The target is a bacterial response regulatory domain-containing protein: MHILLVCDDAERGELFAQALKYADALITMCASPDEANAVMERLRANVLVVELRTAHDRARFIAAVRALPSERGGHVPALVLTGSHDDDEALRAAGFQLHLTMPVRAVELCDAVAMLAREPAAWPRL

The starting nanobody, numbered sequentially like the target: QVQLQESGGGLVQAGGSLRLSCAASGSIDNSNPMGWYRQAPGKQREFVAISFRSVTQYAGSVKGRFTISRDNAKNTVYLQMNSLEPEDTAVYYCNVREDGTQYWGQGTQVTVSA

Co-folded model of the target and the binder:
């Protein structure tokens, strides 16, 4: 399993990467949406994990991903981590499949990724 | 092959409560996501809630009113529905996911009168 971790804070990104080691996964870290978009041209991740500070960056990034054709990763399941508990519907409408509100425990993060990786065909319509 | 049996549906006044149950048989365990969907007349089936290990998720329209829980020893998932409104009227379906396959129950009718 290959995880693309997109996090615009280096310290939090490292903490998430360490937690995700227990998911038996290869992790590619990206510090920005632009870096992640460039990586996605060469790499087919099984799951995206997205923690971006602003709602604008989250929305812009996932919209660009969902504009890709399926064979180029446009339907890749995506987990979003936010500090807000209330935006599940907006986040799903934007193109995310799963939302966790920070703080998250390592077990919760790994369980969420495992769920997305095991059941990719079962996702709600985008 | 997984078999699902829902129960607990019925008629209730707005503001009331119901608890749905779904027992799963076959080769599943607590590593299989289980959840609830619903379908109102003339609408597409929509997500309500899902439970997988430490993760639970809810549709925004039910968050704070509905609670999913799971008894892993019985392979049973529950949906506690509080503060019911007429727009919650639907057939509620239990769902379990295994190896990329979704299994569905036959559904249980929930009707909320004004």
């Amino acid at each position: 399993m290959h995880i693309l971790l997109v996090c615009d804070d280096a310290e939090r990104g490292e903490l998430f990467a360490q937690a995700l080691k227990y998911a038996d996964a290869l992790i590619t870290m990206c510090a920005s949406p632009d870096e992640a978009n460039a990586v996605m041209e060469r790499l087919r991740a099984n799951v995206l994990v997205v923690e971006l500070r602003t709602a604008h960056d989250r929305a812009r990034f996932i919209a660009a991903v969902r504009a890709l054709p399926s064979e180029r990763g446009g339907h890749v399941p995506a987990l979003v981590l936010t500090g807000s508990h209330d935006d599940d519907e907006a986040l799903r409408a934007a193109g995310f499949q799963l939302h966790l509100t920070m703080p998250v425990r390592a077990v919760e993060l790994c369980d969420a990724v495992a769920m997305l990786a095991r059941e990719p065909a079962a996702w709600p319509r985008l | 092959q997984v078999q699902l049996q829902e129960s607990g549906g019925g008629l209730v006044q707005a503001g009331g409560s119901l608890r749905l149950s779904c027992a799963a048989s076959g080769s599943i365990d607590n590593s299989n996501p289980m959840g609830w969907y619903r379908q109102a007349p003339g609408k597409q089936r929509e997500f309500v809630a899902i439970s997988f290990r430490s993760v639970t998720q809810y549709a925004g329209s039910v968050k704070g009113r509905f609670t999913i829980s799971r008894d892993n020893a019985k392979n049973t998932v529950y949906l506690q529905m509080n503060s019911l409104e007429p727009e919650d009227t639907a057939v509620y379906y239990c769902n379990v996911r295994e190896d990329g396959t979704q299994y569905w129950g036959q559904g249980t009718q929930v009707t909320v009168s004004a």

No experiment stands behind these structures or binding outcomes; all are predictions.

## Val55Ile + Glu98Asp

The binder's Val55, in CDR2, rests on the target's helical Asp111 and Ala112, while its Glu98, in CDR3, only grazes target Glu119. The pair is predicted to help binding and becomes the baseline. Ile55 also reaches the target's Glu108, whereas Asp98 stays peripheral, so the extra packing is the likelier cause.

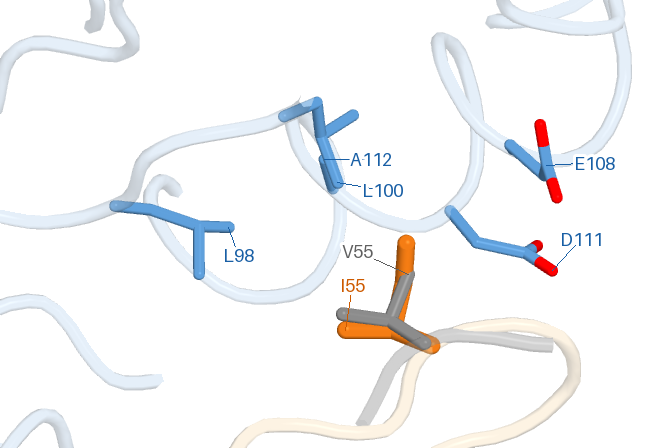
Val55Ile near the target's Glu108, Asp111 and Ala112, with the old side chain gray, the new one orange and target residues blue. The close-ups each come from a single predicted structure, whose polar contacts are dashed; a bond that most other predictions lack is treated as absent in the text.

## Pro33Val + Ser54Thr + Thr56Ile

Pro33, in CDR1, brushes target Glu119, Ser54 hydrogen-bonds to target Asp111, and Thr56 has no steady partner. The variant is probably a better binder, by prediction, and is carried forward. Val33 meets the target's Met115, and Thr54 keeps the hydrogen bonds while packing against its Val107. Ile56 finds no partner. The two added nonpolar contacts may share the credit.

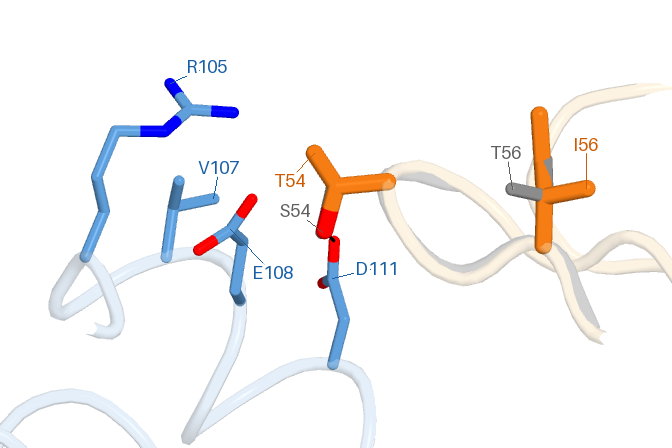
Ser54Thr + Thr56Ile near the target's Val107, Glu108 and Asp111.

## Ser31Asp + Gln102His

Ser31 and Gln102 lie at the fringe, skimming the target's Arg118 and Glu119 respectively. This interface is predicted to bind better, and both swaps are kept. Asp31 forms a salt bridge and a backbone hydrogen bond with Arg118, and His102 hydrogen-bonds to Glu119. Giving these charged residues complementary partners plausibly helps.

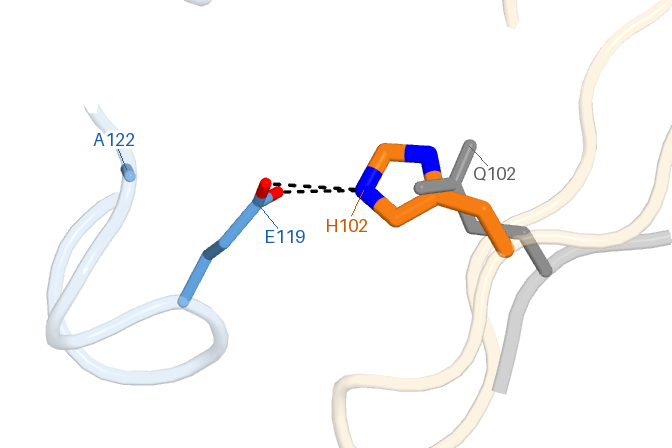
Gln102His beside the target's Glu119 and Ala122.

## Arg53Met + Tyr58Thr

Arg53 forms a salt bridge with target Asp111, despite lying near the like-charged target Arg118; Tyr58 hardly reaches target Arg92. The swaps are predicted to hurt binding greatly, and the baseline stands. No reliable binding geometry emerges. Removing the positive charge beside Asp111 is a reasonable suspect, though Thr58 may contribute.

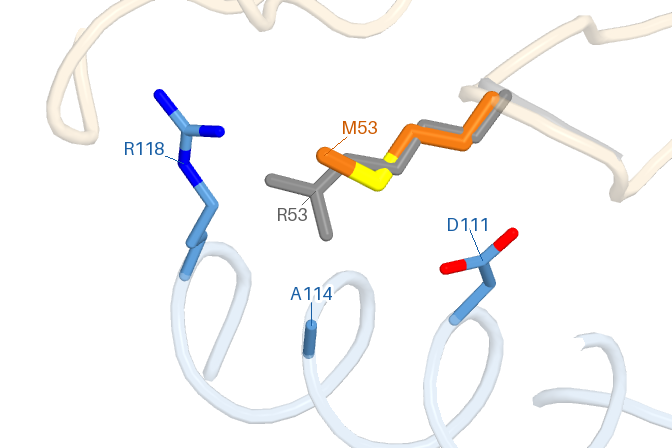
Arg53Met near the target's Asp111, Ala114 and Arg118.

## Phe52Glu + Gln57Arg + Gly100Ala

Phe52 covers the target's Asp111, Ala114, Met115 and Arg118. Gln57 contacts its Arg92 and Leu98, and Gly100 grazes its Arg118. The prediction is a probably far worse binder, which is set aside. Its placement is uncertain, but a carboxylate would suit the Ala114 and Met115 patch poorly, and Arg57 could repel Arg92.

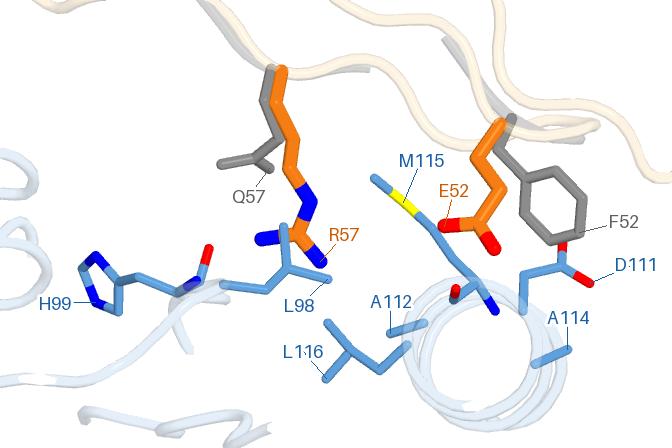
Gln57Arg + Phe52Glu laid onto the baseline pose, near the target's Leu98, Asp111, Ala114 and Met115.

## Asp29Ser + Ile50Trp + Arg97Ile

Asp29 makes no lasting contact, Ile50 touches target Met115, and Arg97 forms a salt bridge with target Glu119. The interface is modelled as binding better, making this the baseline. Trp50 spans the target's Leu98, Met115 and Pro124, and Ile97 lies against its Ala122 and Pro124. Ser29 remains free, while framework Tyr37 now engages target Arg125. Broader hydrophobic packing seems to outweigh the loss of the salt bridge and of His102's hydrogen bond to Glu119.

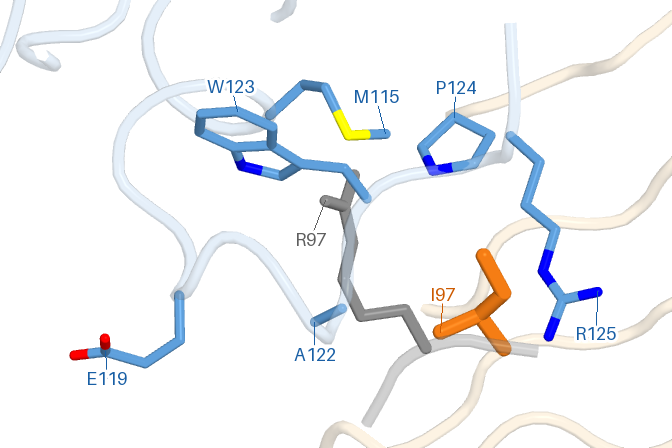
Arg97Ile among the target's Glu119, Ala122 and Pro124.

## Phe52Met + Arg53Ser

Phe52 now sits on the target's Ala114, Met115 and Arg118, and Arg53 still pairs with its Asp111. Swapping both is expected to weaken binding severely, so neither change stays. The complex cannot be placed with confidence. Methionine is hydrophobic but lacks a flat ring, and serine has no charge; either loss could matter.

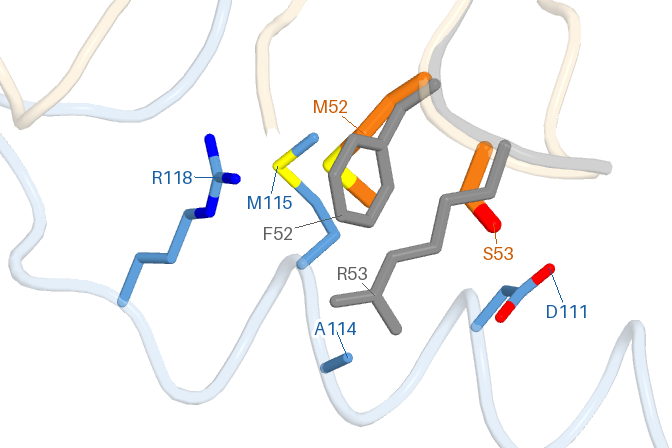
Phe52Met + Arg53Ser laid onto the baseline pose, beside the target's Asp111, Ala114, Met115 and Arg118.

## Phe52Leu + Arg53Tyr

The same ring over target Met115 and salt bridge to target Asp111 are replaced. Computation marks this as probably a much poorer binder, and it is dropped. Again there is no dependable pose. An aromatic at 53 apparently cannot make up for what the original pair supplies.

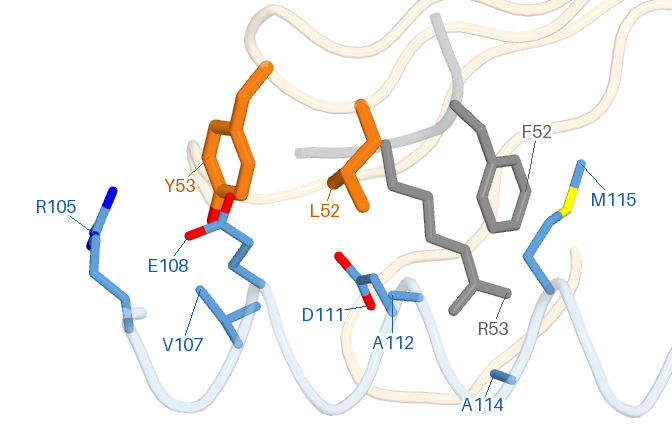
Phe52Leu + Arg53Tyr near the target's Asp111, Ala114 and Met115.

## Thr54Phe + His102Ile

Thr54 touches target Val107 and hydrogen-bonds to target Asp111; His102 now bonds to the backbone of target Ala121. The interface is predicted to bind far worse, leaving the baseline in place. Phe54 retains the packing and backbone bond but has no hydroxyl for Asp111, and Ile102 loses steady contact. The two missing hydrogen bonds may explain the decline.

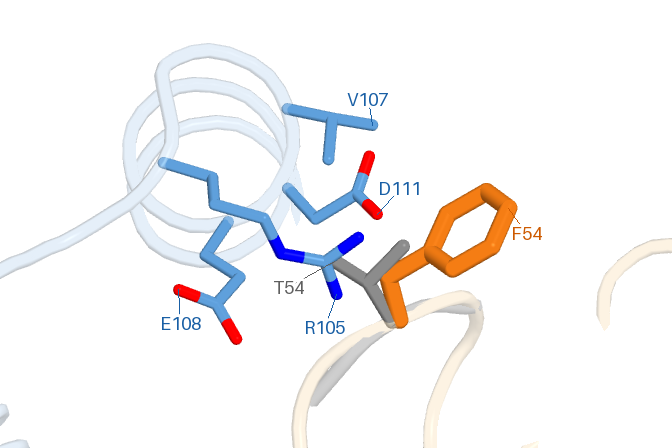
Thr54Phe beside the target's Val107, Glu108 and Asp111.

## Phe52Arg + Arg53Thr + Ile97Val

Alongside Phe52 on target Met115 and Arg53 at target Asp111, this variant alters Ile97, which rests on the target's Ala122 and Pro124. It is predicted to harm binding badly and is discarded. No trustworthy arrangement results. Moving the arginine to 52 would put charge over a largely nonpolar patch next to target Arg118, though three swaps blur the cause.

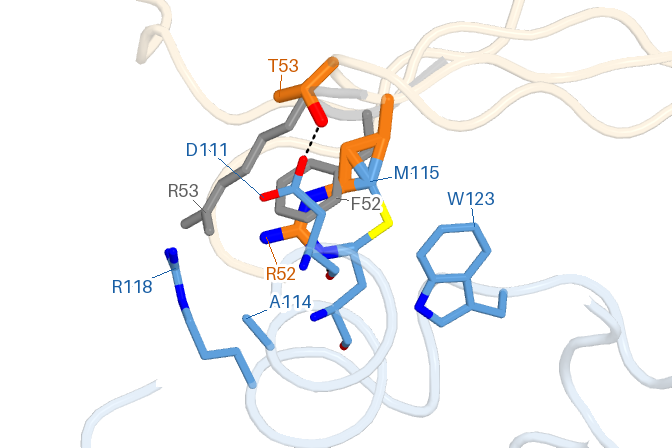
Phe52Arg + Arg53Thr near the target's Asp111, Met115 and Arg118.

## Phe52Trp + Arg53Lys + Ile97Val

These conservative swaps affect the same contacts with the target's Met115, Asp111 and Pro124. The model indicates a probably far weaker binder, and the baseline holds. Trp52 shifts from target Arg118 to Asp111, Lys53 makes no salt bridge, and Val97 misses Pro124. Binder Asp31 also loses both bonds to Arg118. Preserving chemical class seems insufficient where shape matters.

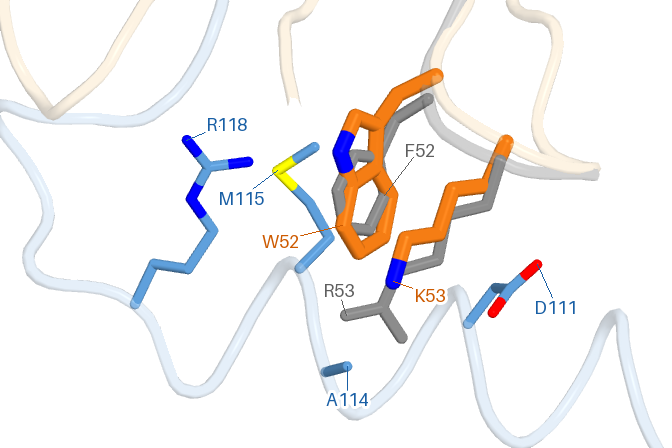
Phe52Trp + Arg53Lys against the target's Asp111, Ala114, Met115 and Arg118.

## Arg53Lys + Gly100Glu

Arg53 pairs with target Asp111, and Gly100 lightly touches the target's Ala121 and Ala122. This interface is predicted to bind about the same, so the baseline is retained. Lys53 packs against Asp111 without a salt bridge, Glu100 contacts target Glu119 and Ala121, and Asp31 loses its salt bridge. Unless Glu100 compensates, lysine is tolerated, which points to Trp52 or Val97 in the preceding variant.

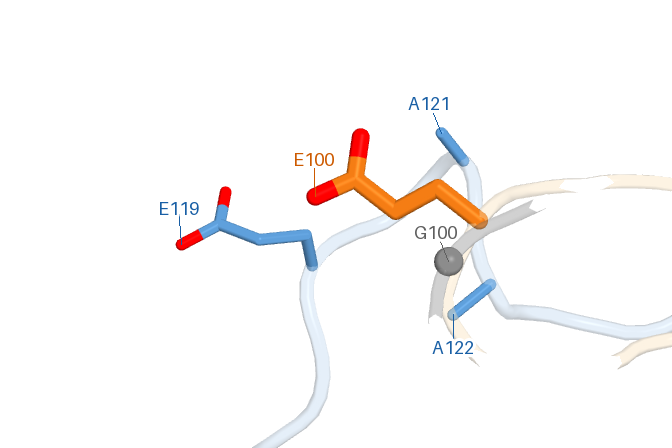
Gly100Glu beside the target's Glu119, Ala121 and Ala122.

## Asp31Phe + Thr54Arg + Ile97Glu

Asp31 pairs with target Arg118, Thr54 bonds to target Asp111, and Ile97 covers the target's Ala122 and Pro124. The swaps are computed to hurt binding greatly and are not kept. Arg54 and Glu97 form new salt bridges with Asp111 and Arg118 respectively, but Asp31's bridge, Thr54's hydroxyl bond and Ile97's packing on Pro124 disappear. New charge pairs apparently cannot repay those losses.

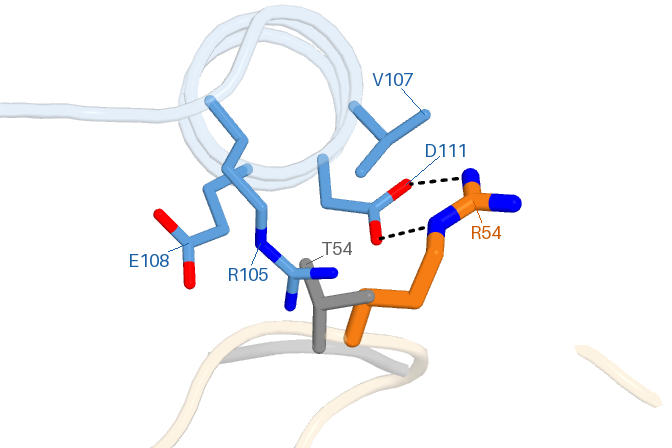
Thr54Arg near the target's Val107, Glu108 and Asp111.

## Trp50Arg + Arg53Asp + Gly100Arg

Trp50 spans the target's Leu98, Met115 and Pro124, Arg53 pairs with its Asp111, and Gly100 skims its Ala121 and Ala122. The predicted result is probably a much worse binder, so the baseline continues. The pose moves: Arg50 bridges to target Glu119 but leaves Leu98 and Pro124, Asp53 faces the like-charged Asp111, and Arg100 bonds to the backbone of target Ala117. Repulsion and lost hydrophobic cover are both plausible causes.

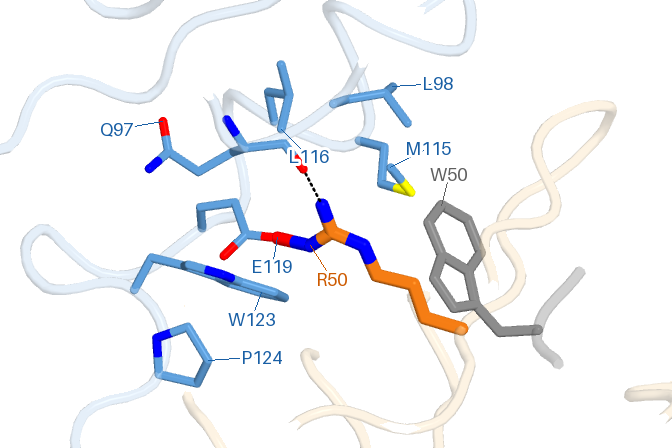
Trp50Arg among the target's Leu98, Met115, Glu119 and Pro124.

## Phe52Ser + Gly100Val

Phe52 lies across the target's Ala114, Met115 and Arg118, while Gly100 is marginal. The interface is expected to bind far worse, and the variant is rejected. No convincing pose is found, even with Arg53 intact. Since position 100 accommodated glutamate, the missing ring is the likelier cause, although branched valine could strain the loop.

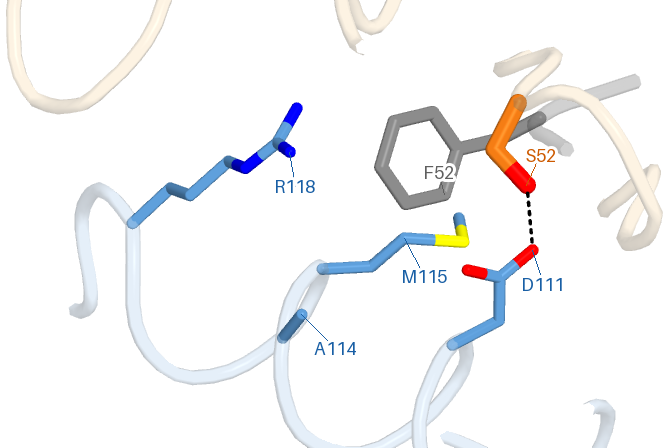
Phe52Ser near the target's Ala114, Met115 and Arg118.

## Val33Ile + Trp50Leu + His102Asp

Val33 touches target Met115, Trp50 bridges the target's Leu98, Met115 and Pro124, and His102 bonds to the backbone of its Ala121. The combination is predicted to hurt binding and is not adopted. Ile33 keeps its contact, but Leu50 reaches only Met115 and Asp102 has no steady partner. Reduced coverage and lost hydrogen bonding probably both contribute.

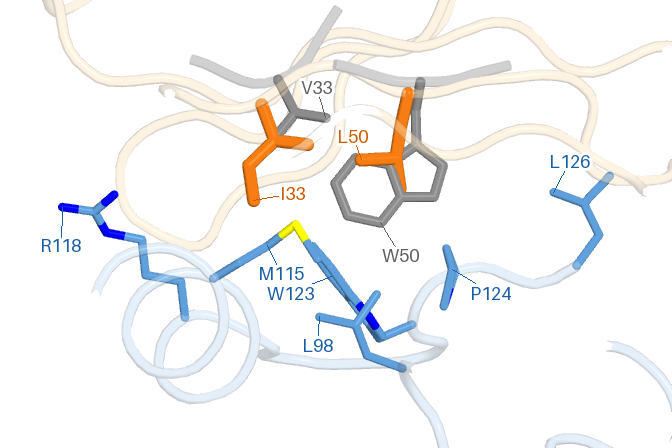
Trp50Leu + Val33Ile near the target's Leu98, Met115 and Pro124.

## What the target favors

The best design is the baseline established by Asp29Ser + Ile50Trp + Arg97Ile, predicted to bind far better than the start: QVQLQESGGGLVQAGGSLRLSCAASGSISNDNVMGWYRQAPGKQREFVAWSFRTIIQYAGSVKGRFTISRDNAKNTVYLQMNSLEPEDTAVYYCNVIDDGTHYWGQGTQVTVSA

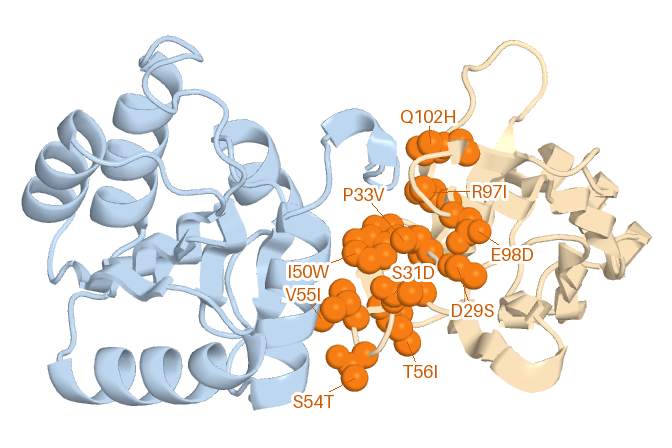
The final complex, with the target pale blue, the binder pale orange and side chains that differ from the start as orange spheres.

The predictions favor hydrophobic cover around the target's Met115 and Pro124, supplied by the binder's Val33, Trp50, Phe52 and Ile97, with Ile55 extending it along the helix. Every variant replacing Phe52 is predicted to bind far worse, although each carries other swaps too.

Around this core, they favor a positive residue at binder position 53 and a small hydroxyl side chain at 54, both facing target Asp111. An acid at 31 suits target Arg118, and histidine at 102 offers a hydrogen bond at the edge.

They argue against shrinking or charging the hydrophobic core, putting neutral or acidic residues at 53, and placing bulky ones at 54. In these models, extra salt bridges do not rescue a design that gives up well-fitted packing.